Designing a nanobody against a clostridial anti-sigma F factor antagonist

This site posed a problem of mixed chemistry. Leucines, valine and tyrosines offered nonpolar surface, but they lay among lysines, arginines and glycine-containing loops, so a binder had to cover greasy groups while accommodating charges and exposed backbone. The target was the anti-sigma F factor antagonist from Clostridia, possibly one domain of it.

Target sequence: MAYGEKYLPVNLFGGVFILQVFFSQEGPVLIARIKGEVDLSTAERLRQELEASLDHARAHLLYLDLEGVSFMDSSGLGVILGRYRRLSQKGGKVVICRPQPQVRRLLDLSGLSKIIDIVGEEPEEYLQKGGRG

Starting nanobody: QVQLQESGGGLVQAGGSLRLSCAASGTLFGVLAMGWYRQAPGKEREFVATIDIDGYLYYADSVKGRFTISRDNAKNTVYLQMNSLKPEDTAVYYCAVWLSGGGFRTYWGQGTQVTVSS

Co-folded model of the target and the binder:
Amino acid sequence: MAYGEKYLPVNLFGGVFILQVFFSQEGPVLIARIKGEVDLSTAERLRQELEASLDHARAHLLYLDLEGVSFMDSSGLGVILGRYRRLSQKGGKVVICRPQPQVRRLLDLSGLSKIIDIVGEEPEEYLQKGGRG
Amino acid sequence: QVQLQESGGGLVQAGGSLRLSCAASGTLFGVLAMGWYRQAPGKEREFVATIDIDGYLYYADSVKGRFTISRDNAKNTVYLQMNSLKPEDTAVYYCAVWLSGGGFRTYWGQGTQVTVSS
């Protein structure tokens, strides 16, 4: 089922887009490609859109492509952790794809890298390269 | 270790039907979803259908109304009934399984060829 791509202009009141998210779905996997900065000004909107998309897709697995994320602080970590906790309740998982070095460092220091897989592949590449029998 | 065995592929004339099966065996944790992808020559592997742990069915738009996915939970087997087949359905069909325990990876079968002649 194709879920389609969506754009999330989270800073509409100022007329400046500082965060965009693109969604697609591959079976039980929701892929979210995030571009911009995830901080106090954008995190709650990102959380709302991730929640809505997970509900709509009935997804059990969330692949977060962070290649386009230039900055992230603790509010962004909270958004990721919340989705991890939600999906883990039904045995699902979050995978983080392609974080930039500064974001990867934050993920490592926070301890999220100990519970969430971080991979270097594009989401679709990772999905298609999964364990072959 | 997980093993996936696809069967049911073959050559069929346009308008015909085929039924694919994929049996999952080995050390299985909880099955989050099972399904089918396909890859035609020169194209990227694409989603066809899945059935998740709650029994919810997902289909690609191109197969809705013609393909039906189902599973036998006792056998950890997923089926794809393919009706009204078209030449554009020609591809290698791959079984896919997602598990809740162990590694967080898609488990793929070896594939079964479906060829639809006009």

All structures and binding outcomes here were computed, not measured. Numbering runs sequentially along each chain, without an antibody scheme. Every change was made in the binder, on the best design so far, called the baseline.

Round 1 introduced Y to Q at position 56, and predicted binding declined. The CDR2 tyrosine had rested against target R58, whereas the variant could not be placed reliably. An aromatic ring may have suited arginine's long side chain better than a polar amide did. The starting design remained the baseline.

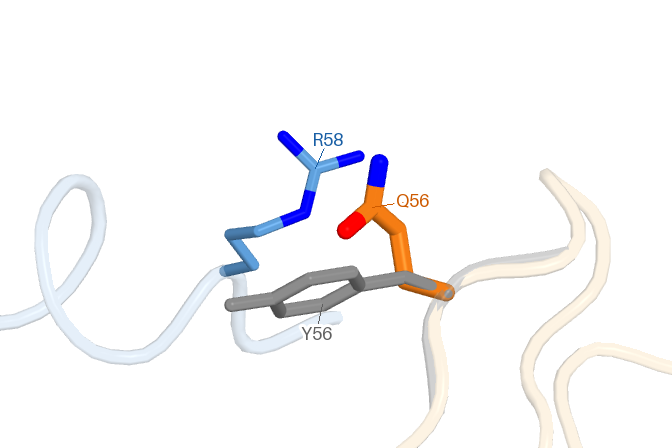
Y to Q at position 56 near target R58, overlaid on the baseline pose, with the old side chain gray, the new one orange and target residues blue. Dashes in these pictures mark polar contacts in a single prediction; a bond that most other predictions lack is treated as absent in the text.

Round 2 tried R to P at position 105, and the result was a large improvement in predicted binding. The CDR3 arginine had only grazed target G130 and G131. Proline settled against target L127, and binder Y58 gained contact with target G27. An uncharged ring probably made a better neighbor for leucine, and the change was kept.

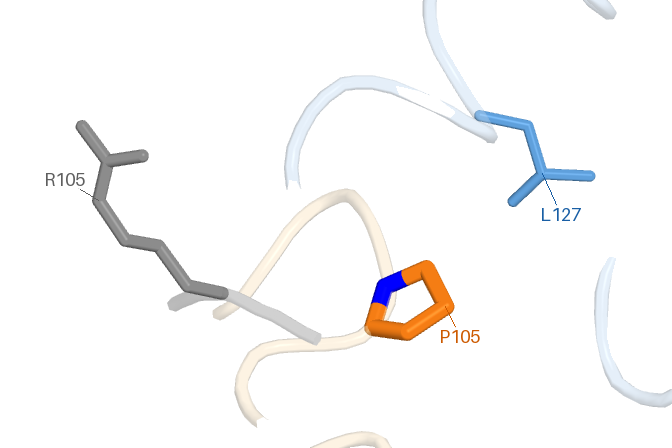
R to P at position 105 beside target L127.

In round 3, upon I to R at position 53 and G to T at position 102, the complex was predicted to form more readily. In CDR2, isoleucine had scarcely reached target H60, while arginine lay against H60 and K90 and hydrogen bonded to the K90 backbone. In CDR3, threonine stayed as marginal to target L61 and K93 as glycine had been. Arginine's reach was a plausible explanation, though it was not tested alone. Both changes were carried forward.

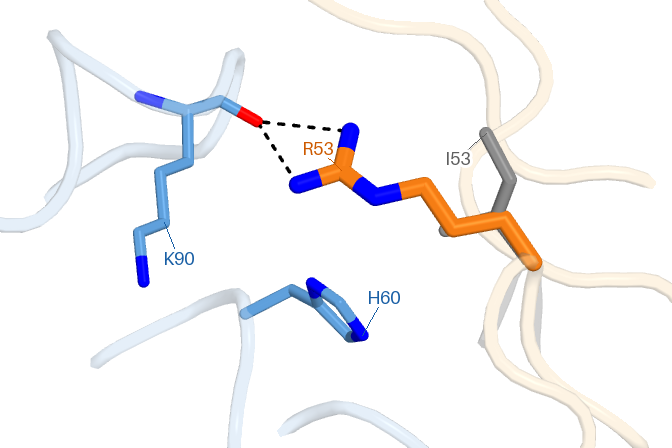
I to R at position 53 with target H60 and K90.

Round 4 combined A to E at position 33, D to N at position 52 and T to W at position 102, and fell far below the baseline in predicted binding. No dependable pose emerged. Binder A33 had sat against target P28, and binder D52 had hydrogen bonded to target H60. A charge beside proline, an altered hydrogen bond or the bulk of tryptophan could each have been responsible. All were discarded.

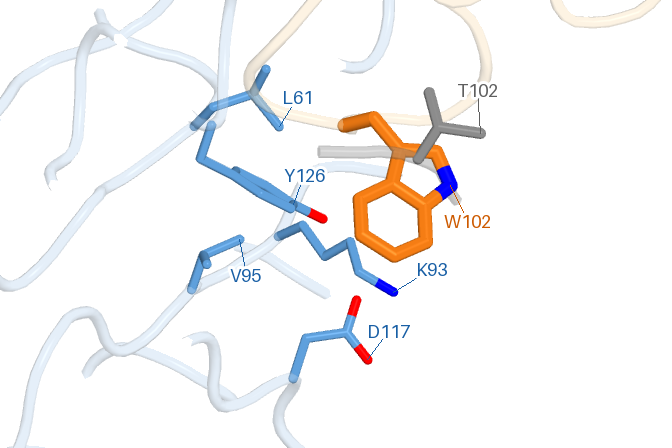
T to W at position 102, overlaid on the baseline pose near target L61, K93 and Y126.

For round 5, G to P at position 101 with F to N at position 104, the predicted outcome was a heavy loss. Binder F104 had covered target Y126, L127 and G130, and binder G101 had brushed target G91 and K93. The variant's placement was uncertain. Asparagine gave up an aromatic surface and proline restricted the loop, so either could have hurt. Neither was kept.

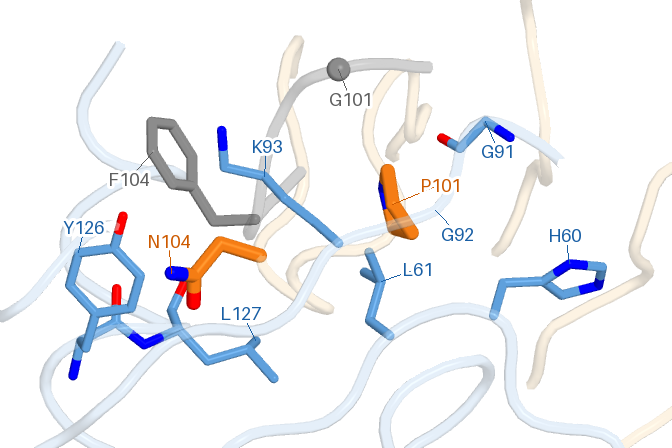
G to P at position 101 and F to N at position 104, overlaid on the baseline pose near target G91, K93, Y126 and L127.

When round 6 brought in W to F at position 98 and F to Y at position 104, modelled binding improved. The smaller ring at 98 retained target P28 and L61 and added V29, suggesting a better fit to that nonpolar patch. Tyrosine at 104 held on to target Y126 and L127 while trading G130 for K129. The pair entered the baseline together.

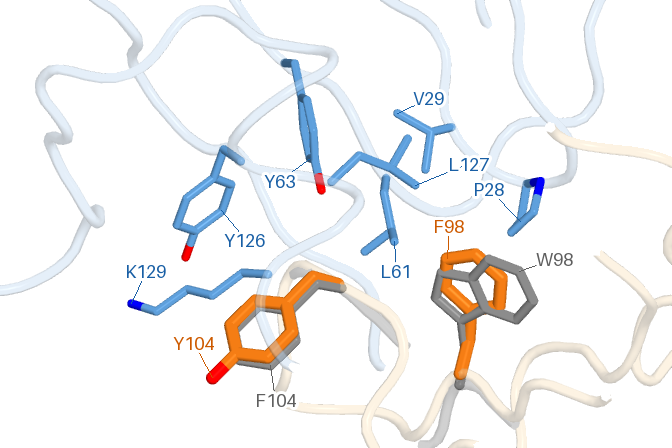
W to F at position 98 and F to Y at position 104 with target P28, V29, L61, Y126, L127 and K129.

Round 7 made the change G to D at position 101, which gave essentially no shift in predicted binding. A backbone hydrogen bond to target G91 gave way to one with target K93, without a salt bridge. Binder L32 and Y37 picked up target L61 and E26, respectively, but binder F98 lost L61 and S100 lost G91. Gains and losses apparently cancelled, and the baseline stood.

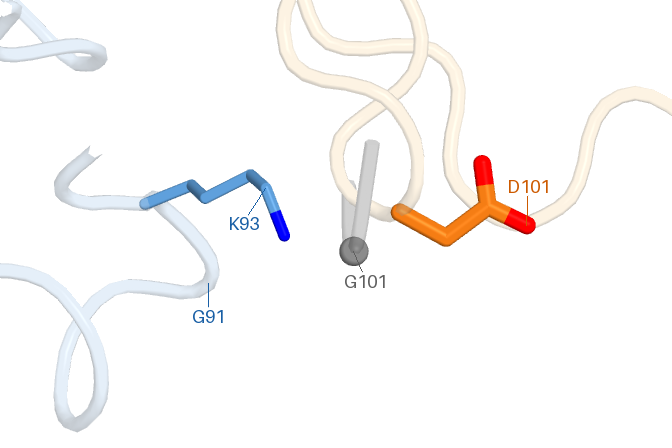
G to D at position 101 with target G91 and K93.

In round 8, with S to T at position 100 and P to R at position 105, the complex was predicted to form much less readily. Threonine touched target G91 just as serine had. Arginine exchanged contact with target L127 for a salt bridge to target D117, and binder G101 and G103 lost their backbone hydrogen bonds to target G91 and Y63. Taken with round 2, this cast suspicion on arginine despite its new charge pair. Both changes were dropped.

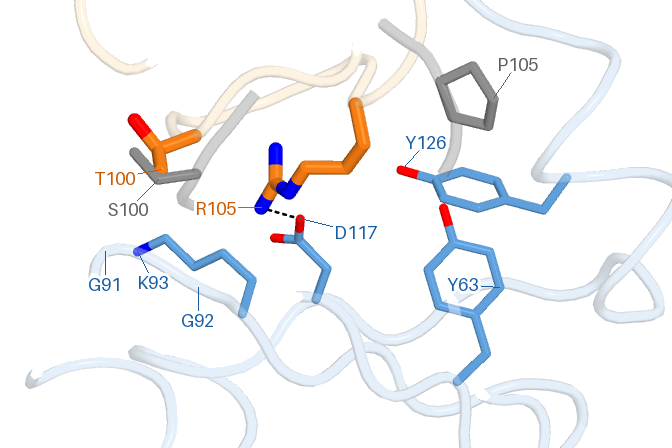
S to T at position 100 and P to R at position 105 with target G91 and D117.

Round 9 paired F to S at position 29 with G to E at position 101, and outperformed the baseline in predicted binding. Position 29, in CDR1, had no lasting target contact either way. Glutamate moved the backbone hydrogen bond from target G91 to K93, as aspartate had, and binder D54 gained a hydrogen bond to target H60. The contacts did not clearly explain why this did better than round 7. Both changes stayed.

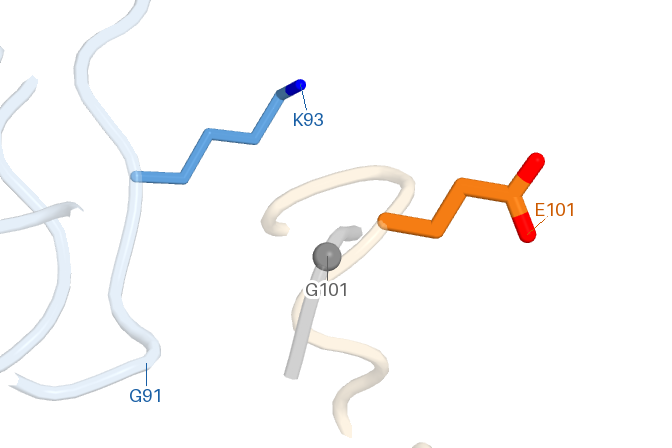
G to E at position 101 with target G91 and K93.

For round 10, R to N at position 53 and F to H at position 98, the predicted result was a large loss. Asparagine lacked the hydrogen bond to the target K90 backbone and only skimmed H60. Histidine kept target P28 and L61 but lost V29, and the pose shifted. Shorter reach at 53 and greater polarity at 98 were both plausible causes, and neither change survived.

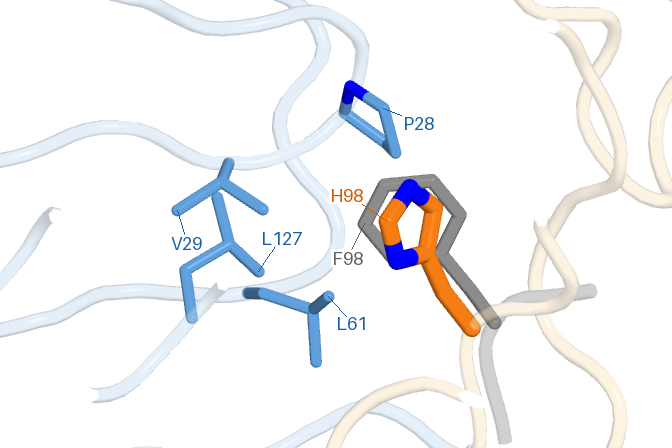
F to H at position 98 with target P28, V29, L61 and L127.

When round 11 introduced F to Y at position 98 and P to R at position 105, predicted binding dropped sharply. The old residues had covered target P28, V29, L61 and L127, and their replacements yielded no trustworthy pose. Since arginine at 105 was already suspect, the added hydroxyl at 98 could not be judged separately. The baseline was retained.

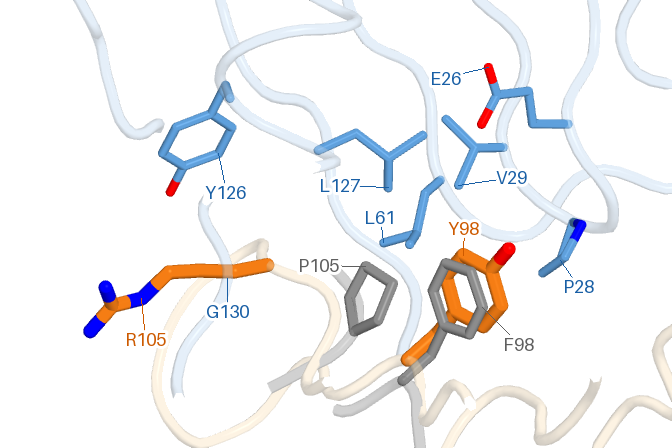
F to Y at position 98 and P to R at position 105 with target P28, V29, L61 and L127.

Round 12 tried Y to V at position 56, F to L at position 98 and P to Y at position 105, giving an improvement in predicted binding. Valine still leaned on target R58, and leucine kept target P28 and L61, though not V29, so neither position appeared to need an aromatic ring. Tyrosine preserved the target L127 contact and formed backbone-to-backbone hydrogen bonds with L127 and G130. Unlike proline, it had a backbone NH to donate, which may have helped. All three changes were adopted.

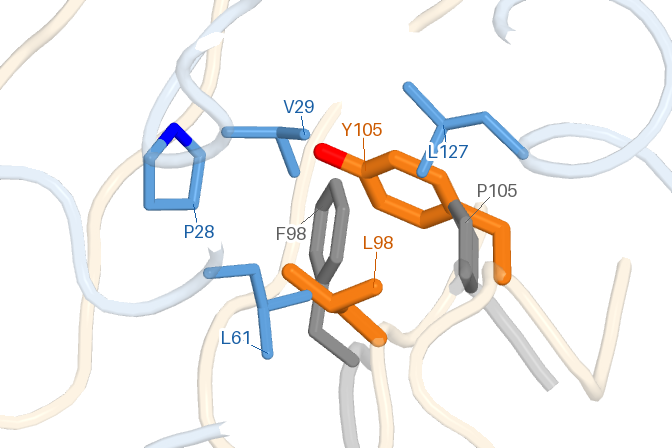
F to L at position 98 and P to Y at position 105 with target P28, V29, L61 and L127.

In round 13, upon L to I at position 98, G to E at position 103 and Y to F at position 105, the complex was predicted to form far less readily. No convincing pose remained to inspect. The changes at 98 and 105 were chemically mild, whereas G103, whose backbone had bonded to target Y63, may have occupied a spot too tight for a side chain. That remained a guess, and the set was rejected.

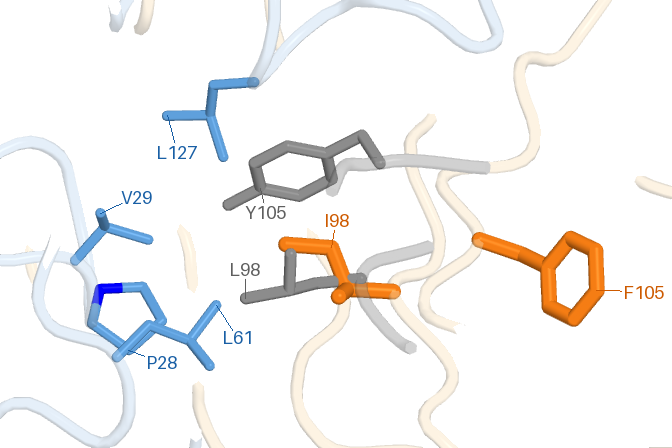
L to I at position 98 and Y to F at position 105, overlaid on the baseline pose near target P28, L61 and L127.

Round 14 combined D to Y at position 52, R to G at position 53 and Y to L at position 58, and badly underperformed the baseline in predicted binding. The new tyrosine contacted target P28 and H60 and hydrogen bonded to their backbones. However, glycine surrendered target H60 and K90, while leucine lost the bond to the target R58 backbone and only grazed G27 and P28. Those losses probably outweighed the gain, and nothing was kept.

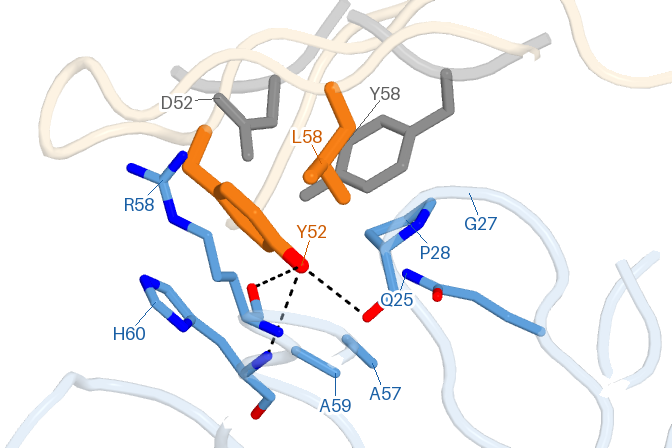
D to Y at position 52 and Y to L at position 58 with target G27, P28, R58 and H60.

For round 15, L to D at position 98 and G to I at position 103, the predicted outcome was a steep loss. The binder could not be positioned with confidence. Aspartate put a charge where leucine had met target P28 and L61, and isoleucine added bulk at the glycine that had bonded to target Y63. Either could have disrupted the fit, and both were discarded.

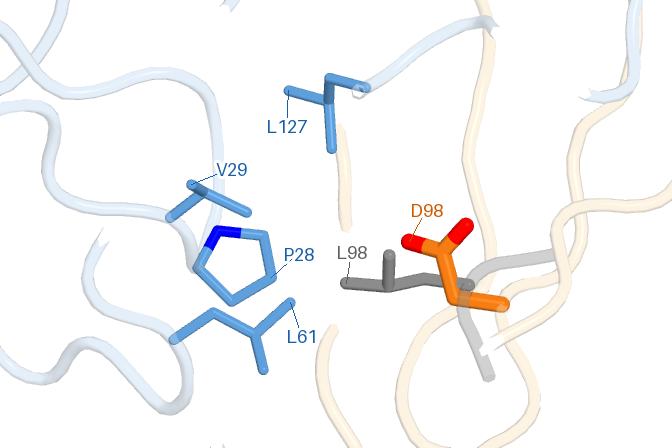
L to D at position 98, overlaid on the baseline pose near target P28, V29, L61 and L127.

The best design overall came from round 12, with a confidently modelled interface and far better predicted binding than the start. It carried S29, R53, V56, L98, E101, T102, Y104 and Y105.

Final nanobody: QVQLQESGGGLVQAGGSLRLSCAASGTLSGVLAMGWYRQAPGKEREFVATIDRDGVLYYADSVKGRFTISRDNAKNTVYLQMNSLKPEDTAVYYCAVLLSETGYYTYWGQGTQVTVSS

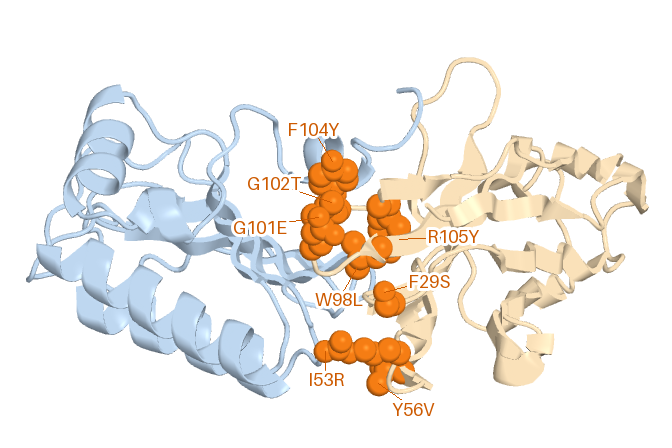
The final complex, with the target pale blue, the binder pale orange and side chains differing from the start as orange spheres.

The predictions favored a CDR3 that covered the target's nonpolar patches: leucine or phenylalanine at 98 against target P28 and L61, an aromatic at 104 against target Y126 and L127, and tyrosine or proline at 105 against L127. In CDR2, they favored D52 bonding to target H60, a long R53 reaching the target K90 backbone, Y58 bonding to the target R58 backbone, and valine or tyrosine at 56. Framework Y37, F47 and W108, never varied, added contacts around target E26 and Q128.

The clearest things to avoid were arginine at 105 and glutamine at 56. Polar residues at 98, asparagine at 104, short side chains at 53 and replacements for G103 also accompanied large predicted losses, though only ever alongside other changes.